The target is a RelE/ParE family toxin from a type II toxin-antitoxin system of Lactococcus hodotermopsidis, or possibly one domain of it.

Target sequence: MRMLVTDSFYEDYNGIIKFLIENNATQKYIAKVESEIKQALDSIEESPYGNPKIEDTPFRKKIRFKYITLYVIYDEFVRVARVFHEKEDWINELD

The site is mostly helical. It runs from target D7 through Y10, Y13 and N14 to I21, and from Q27 through E34 and K38 to L41. The binder is a nanobody, numbered sequentially along its chain.

Starting binder: EVQLVESGGGVVQPGGSLRLSCVASRINFIPLLMAWYRQTPGNQRDWLATIGLYGTTDYADSVKGRFTVSRDNAKNTVYLQMNSLRPEDTALYYCRDFGGKYWGQGTLVTVSS

Co-folded model of the target and the binder:
């Protein structure tokens, strides 16, 4: 299934990395975070129906490491919308 | 404001190679997630490759195996190594910083036989 990664996802991604830099995370830890987010995207592409749907929304969530990736399945493609740290109040960031 | 400056474009024969550079022009700015795009006249910009701060990369199928994105964080520079160039790779090439939503000026690559 074709996967479309949105600008909003990339903005969230950069926000995560910026937060880690500002809090003196090591390069090794930041590289780990980047790798885990990439692997979440790979997992969504391979098995888009393999993750739970969020009740009363069109979103599904993929949890990997400490991050939650939100996406929507359409007829012919998957739209990857957002990524948040597990401790963020991300449910209030949904439309 | 961050300005991105692409360089390294030029004219090359099919099968040739070029290395593009993208330099951030603001001191104390560190590009985070960066990408390369290309554009032909009358068309939208096509995504080619993305690189994270510490080397996580992704590629469009059309360039996978031929193009390699890399970065030198000490120089605030992102590179695109383009190998096995084809006439259809002729385009204006752009880098993009997603954090600041900035685009570069573009550098022209012409592959002609």
């Amino acid at each position: 299934m074709r996967m479309l990664v949105t600008d909003s996802f990339y903005e969230d991604y950069n926000g995560i990395i910026k937060f880690l830099i500002e809090n003196n995370a090591t390069q090794k830890y930041i590289a780990k975070v980047e790798s885990e987010i990439k692997q979440a995207l790979d997992s969504i592409e391979e098995s888009p129906y393999g993750n739970p749907k969020i009740e009363d929304t069109p979103f599904r969530k993929k949890i990997r490491f400490k991050y939650i990736t939100l996406y929507v399945i359409y007829d012919e493609f998957v739209r990857v919308a957002r990524v948040f740290h597990e401790k963020e109040d991300w449910i209030n960031e949904l439309d | 404001e961050v300005q991105l400056v692409e360089s390294g474009g030029g004219v090359v024969q099919p099968g040739g190679s070029l290395r593009l550079s993208c330099v951030a022009s603001r001191i104390n700015f560190i590009p985070l997630l960066m990408a390369w795009y290309r554009q032909t006249p009358g068309n939208q910009r096509d995504w080619l490759a993305t690189i994270g701060l510490y080397g996580t990369t992704d590629y469009a199928d059309s360039v996978k195996g031929r193009f390699t994105v890399s970065r030198d964080n000490a120089k605030n520079t992102v590179y695109l190594q383009m190998n096995s160039l084809r006439p259809e790779d002729t385009a204006l090439y752009y880098c993009r910083d997603f954090g600041g939503k900035y685009w570069g000026q573009g550098t022209l690559v012409t592959v002609s036989s």

Each mutant is compared with the parent sequence, meaning the best design so far, and mutated positions always belong to the binder. All structures and outcomes here are computed; none comes from an experiment.

## Mutant 1

Q: What comes of L to I at position 32, Y to F at 54 and T to V at 56?

A: The mutant scores far below the parent sequence. Originally, L32 in CDR1 rests against target N14 and K18, while in CDR2, Y54 covers target Q27, I30 and A31 and T56 meets K38. The mutant has no reliable pose, and no single mutation can be blamed.

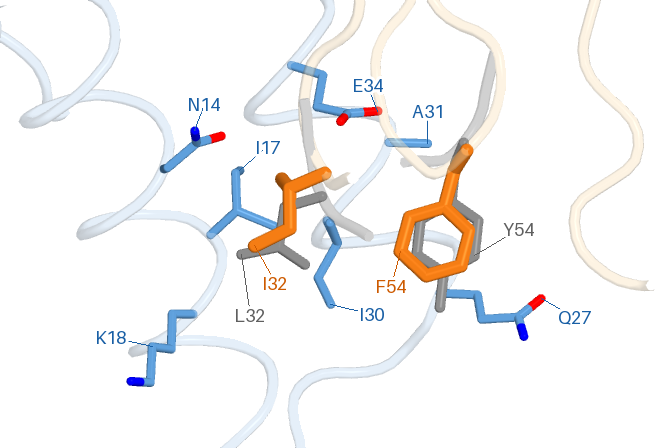
Y to F at 54 and L to I at 32 near target N14, K18 and I30, with old side chains gray, new ones orange and target residues blue. Each close-up shows one of several predicted models, with close polar atoms joined by dashes; only those that persist from model to model count as bonds in the text.

## Mutant 2

Q: How does L to S at position 33 fare?

A: It is predicted to be very damaging. L33 lies against target Y10 and Y13, and its backbone hydrogen-bonds to N14. Small, polar serine probably cannot cover those rings, and the model finds no convincing placement.

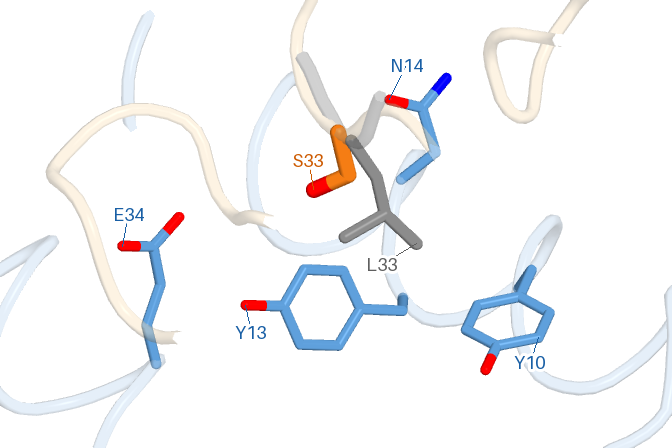
L to S at 33 beside target Y10, Y13 and N14.

## Mutant 3

Q: What about L to V at position 33, L to F at 53, Y to D at 54 and D to Y at 58?

A: This mutant comes out far behind in the prediction, with its pose unresolved. Valine shortens the side chain facing target Y10 and Y13, and aspartate brings negative charge near target E34. Either could hurt, but neither is isolated.

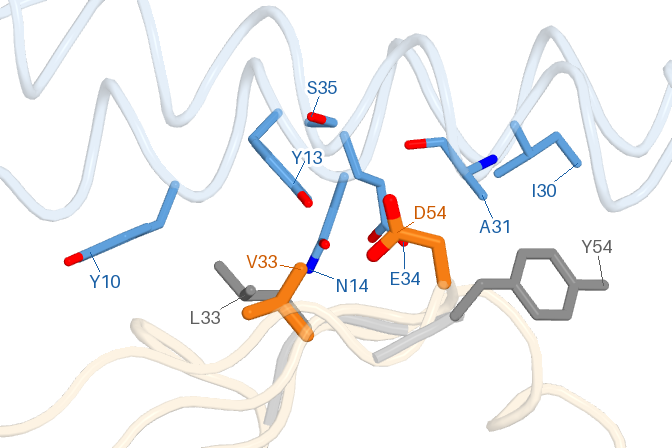
L to V at 33 and Y to D at 54, laid onto the parent's pose near target Y10, Y13 and E34.

## Mutant 4

Q: What follows from L to F at position 32, L to V at 53 and T to P at 57?

A: The mutant is far less likely to bind, by the model, and has no dependable pose. The parent's L53 backbone hydrogen-bonds to target E34, and T57 only grazes K38. Proline might distort CDR2, or phenylalanine might crowd target N14 and K18.

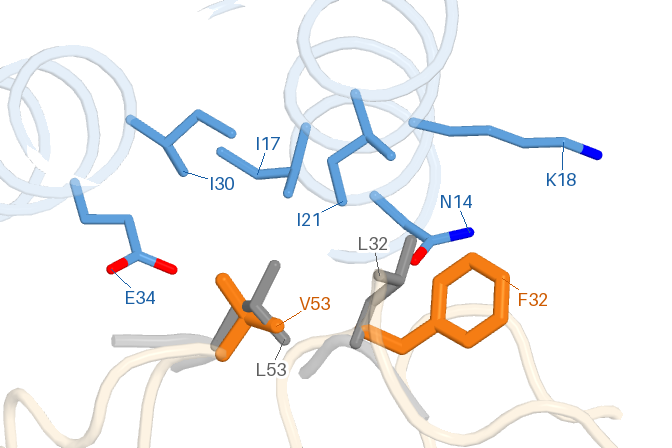
L to F at 32 and L to V at 53 near target N14, K18 and E34.

## Mutant 5

Q: What does R to T at position 96 do?

A: It is predicted to destabilize the complex. R96 in CDR3 forms a salt bridge with target D7, whereas short, neutral threonine makes no lasting contact. The binder shifts, losing L32's contact with target K18, L33's hydrogen bond to N14 and K101's salt bridge with E11. The arginine seems to anchor the pose.

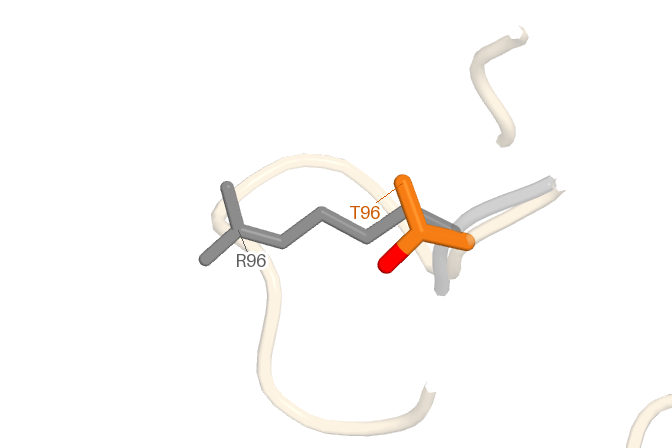
R to T at 96, with the old binder laid onto the mutant's pose and no target residue close enough to draw.

## Mutant 6

Q: How does L to N at position 53 compare?

A: It scores far below the parent sequence and cannot be placed with confidence. L53 bonds to target E34 through its backbone, which asparagine could also do, so that contact does not explain the loss. Leucine's nonpolar bulk may support the loop.

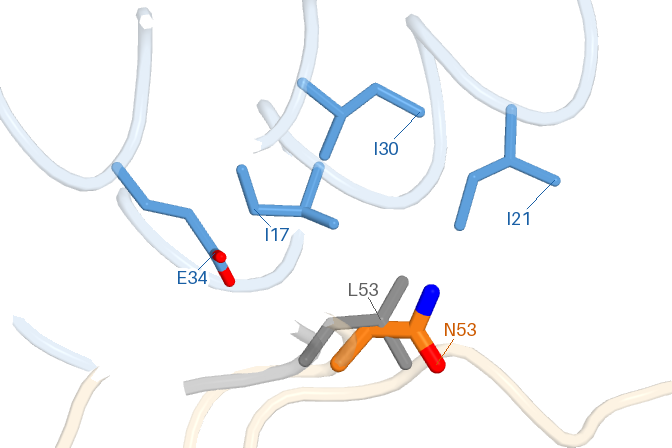
L to N at 53 near target I17, I21, I30 and E34.

## Mutant 7

Q: What happens with P to I at position 31, L to I at 32, Y to F at 54 and T to Y at 56?

A: The combination is predicted to be advantageous and becomes the parent sequence. I32 adds nonpolar contact with target I17 and I21. Y56 reaches beyond target K38 to Y10, Y13, E34 and L41. F54 keeps the old tyrosine's contacts, and position 31 still has no steady partner. Binder T50 now meets target Y10, and the G55 backbone bonds to E34.

Mutant 1 also carries I32 and F54, so the difference between the two lies at 31, 56 or both.

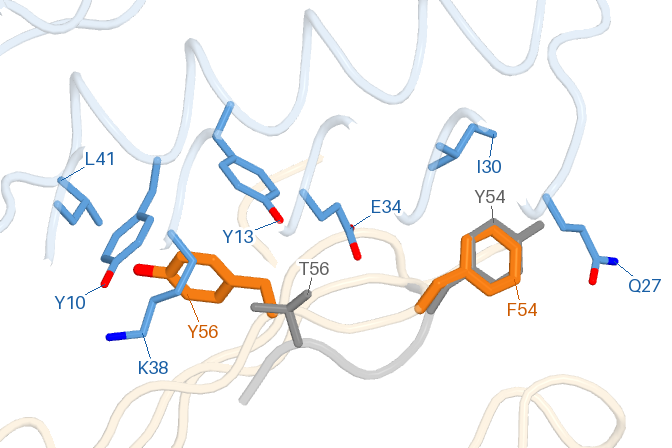
Y to F at 54 and T to Y at 56 among target Y10, Y13, I30, E34 and K38.

## Mutant 8

Q: What is the effect of F to L at position 54?

A: It is predicted to destabilize the complex severely, leaving no trustworthy pose. F54 spreads over target Q27, I30 and A31 and bonds to E34 through its backbone. Leucine is also hydrophobic, so the flat ring probably matters.

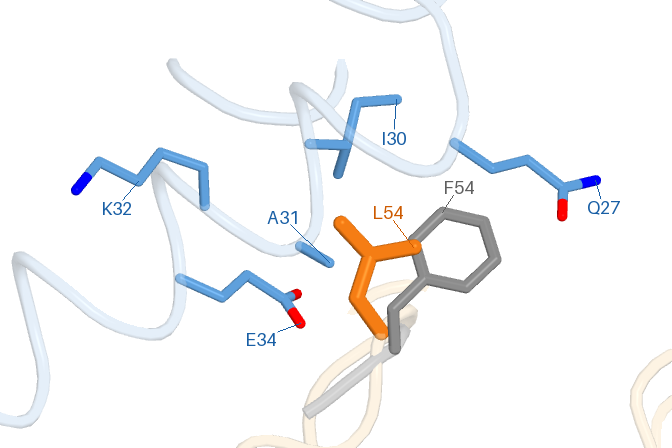
F to L at 54, laid onto the parent's pose beside target Q27, I30 and A31.

## Mutant 9

Q: What about G to F at position 52, L to K at 53 and F to L at 98?

A: The mutant falls far behind in the prediction, without a settled pose. G52 may have little room for a ring near target Y13 and E34. Lysine puts charge where L53 touches target I21, and leucine removes the ring against target Y10. Their effects cannot be separated.

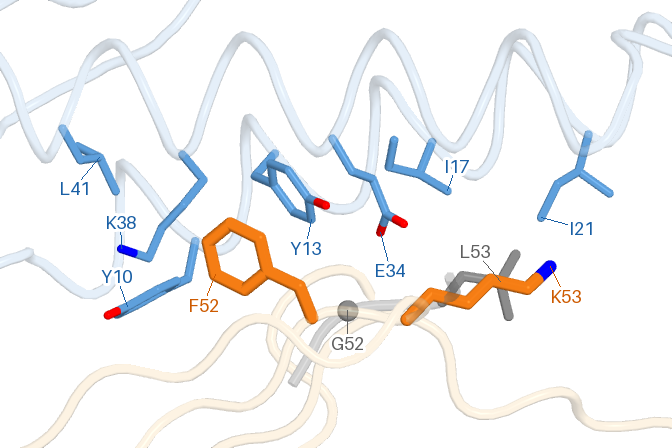
L to K at 53 and G to F at 52 near target Y13, I21 and E34.

## Mutant 10

Q: How do F to Y at position 29, Y to V at 56 and D to N at 58 fare together?

A: They score above the parent sequence, and all are carried forward. N58 trades aspartate's salt bridge with target K38 for a hydrogen bond to Y10. V56 retains only target E34 and K38, and position 29 has no steady contact before or after. Binder L33, F98 and G99 gain contacts with target N14, while L53 leaves I21 and G55 loses its bond to E34. The credit cannot be assigned to one mutation.

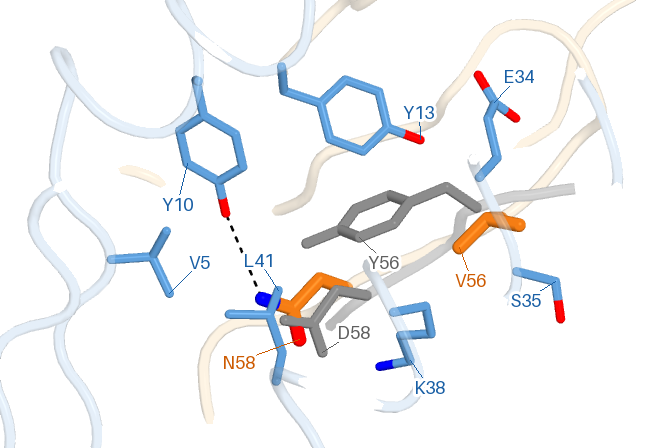
Y to V at 56 and D to N at 58 near target Y10, E34 and K38.

## Mutant 11

Q: What results from I to Y at position 32, G to I at 52, R to H at 96 and F to D at 98?

A: The set is predicted to be highly damaging, and no credible pose emerges. Among several possible causes, mostly neutral histidine is a poor substitute in R96's salt bridge with target D7, and D98 would put a like charge beside that same residue.

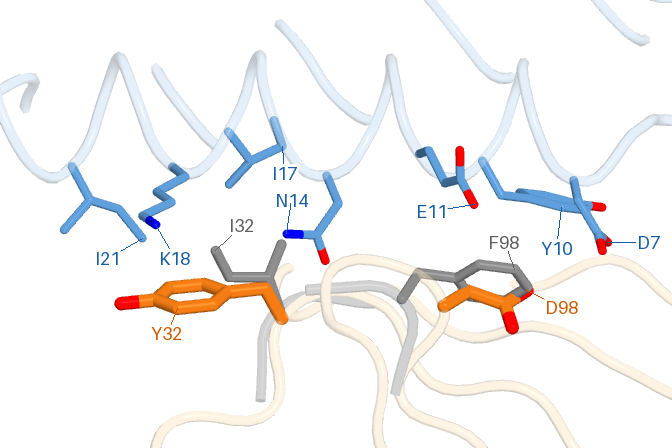
I to Y at 32 and F to D at 98, laid onto the parent's pose near target D7, N14 and K18.

## Mutant 12

Q: What does L to F at position 33 change?

A: The mutant is much less likely to bind, by the model. F33 keeps leucine's contacts with target Y10, Y13 and N14, but binder N58 loses its hydrogen bond to Y10. That hardly explains so large a drop. Since serine also fares badly, the position seems to need leucine's size and shape.

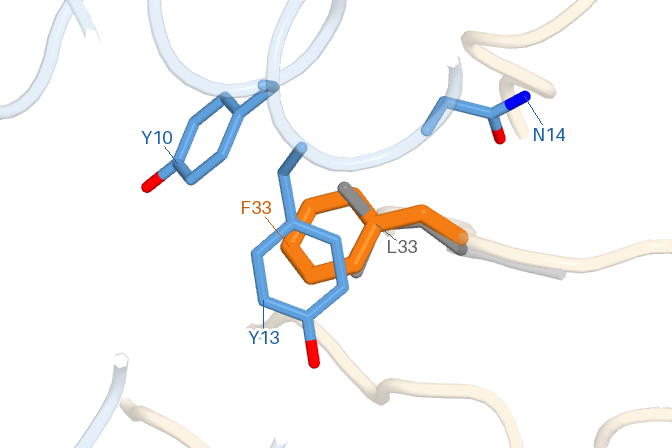
L to F at 33 beside target Y10, Y13 and N14.

## Mutant 13

Q: What about returning I to L at position 32?

A: It comes out behind in the prediction. Both isomers touch target N14, I17, K18 and I21, so the contacts offer no explanation. Isoleucine's branching may suit the surface or the loop better.

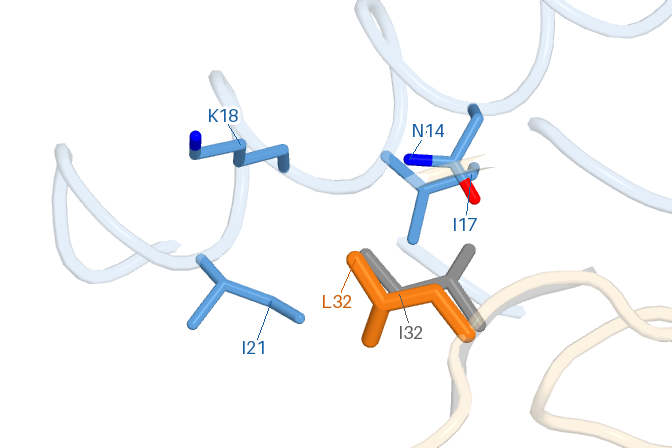
I to L at 32 beside target N14, I17, K18 and I21.

## Mutant 14

Q: What follows from L to G at position 33, V to T at 56 and G to D at 99?

A: The mutant scores far below the parent sequence, and its placement is uncertain. Glycine removes the side chain against target Y10 and Y13, a plausible cause given mutant 2. Aspartate might also disturb G99's backbone bond to target N14.

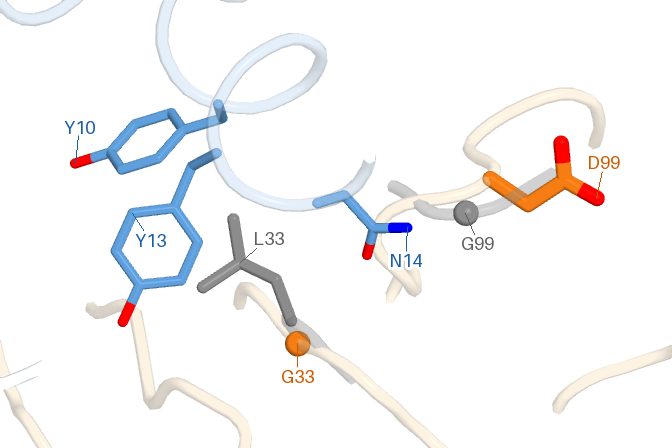
L to G at 33 and G to D at 99, laid onto the parent's pose near target Y10, Y13 and N14.

## Mutant 15

Q: How do T to N at position 50, L to A at 53 and F to I at 98 compare?

A: They are predicted to destabilize the complex greatly, with no firm pose. In the parent, T50 and F98 both touch target Y10, and F98 also meets D7 and N14. Altering that cluster may hurt, as may trimming L53.

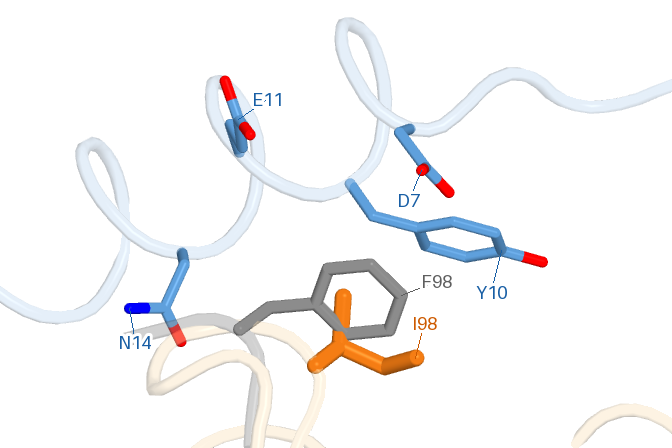
F to I at 98 near target D7, Y10, E11 and N14.

## Mutant 16

Q: What does I to Y at position 32 do alone?

A: It is predicted to be very damaging. Y32 touches the same target residues as isoleucine, and binder L53 gains I17 and I21. However, L33's packing against target N14 and N58's bond to Y10 disappear. The bulky ring may push neighbouring contacts out of alignment.

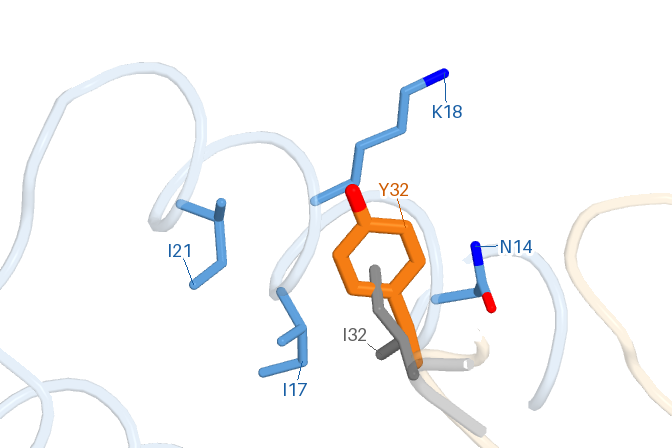
I to Y at 32 beside target N14, I17, K18 and I21.

## Mutant 17

Q: What happens with V to Y at position 56?

A: It is predicted to stabilize the complex and joins the parent sequence. Valine meets only target E34 and K38. Tyrosine adds Y10, Y13 and L41 and hydrogen-bonds to Y10, apparently suiting a patch that is both nonpolar and polar. This suggests that mutant 10 gains despite its valine, through position 29, 58 or both.

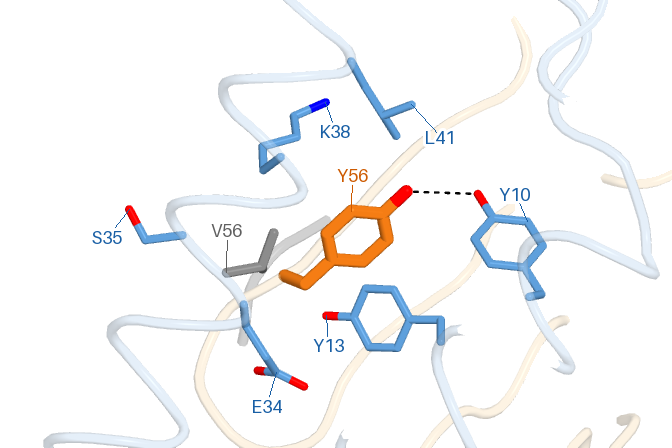
V to Y at 56 among target Y10, Y13, E34, K38 and L41.

## Mutant 18

Q: What is the effect of K to N at position 101?

A: It is predicted to be tolerated, scoring about level, and the parent sequence stays. K101 in CDR3 now only brushes target E11, so there is probably little to lose. N101 makes no lasting contact, and framework Y37 loses its hydrogen bond to target D7.

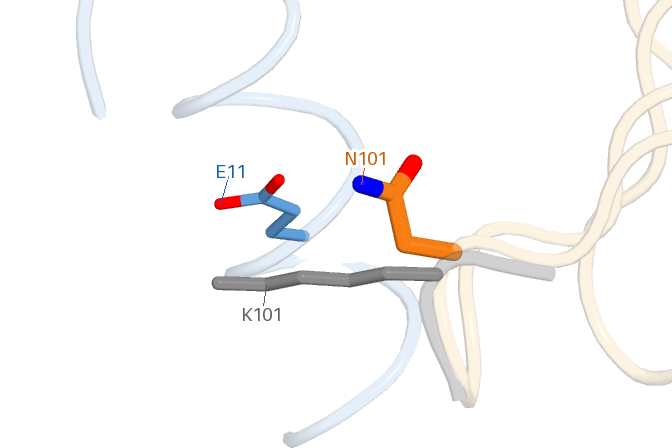
K to N at 101 near target E11.

## The resulting design

Mutant 17 is the best overall, scoring far above the start with a confidently predicted interface. Relative to the start, it carries Y29, I31, I32, F54, Y56 and N58.

Final binder: EVQLVESGGGVVQPGGSLRLSCVASRINYIIILMAWYRQTPGNQRDWLATIGLFGYTNYADSVKGRFTVSRDNAKNTVYLQMNSLRPEDTALYYCRDFGGKYWGQGTLVTVSS

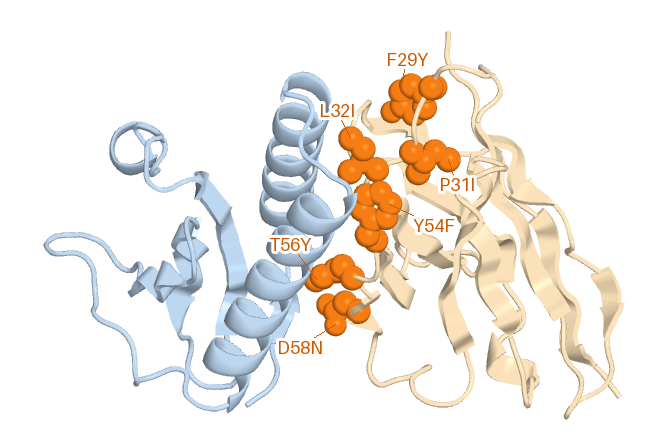
The whole final complex, with the target pale blue, the binder pale orange and side chains that differ from the start as orange spheres.

## What the target wants

The predictions favor close packing around target Y10, Y13 and N14. Binder position 33 prefers leucine, and 56 prefers tyrosine to valine. Position 32 favors isoleucine against target I17, K18 and I21, and 54 an aromatic ring over Q27, I30 and A31. T50, N58 and F98 also surround target Y10, though none is tested alone.

Polar contacts complete the modelled interface. Binder R96 pairs with target D7 and E11, the backbones of L53 and F54 bond to E34, and those of L33 and G99 bond to N14.

The predictions argue against serine or phenylalanine at 33, tyrosine or leucine at 32, asparagine at 53, leucine at 54 and threonine at 96. Position 101 appears more forgiving.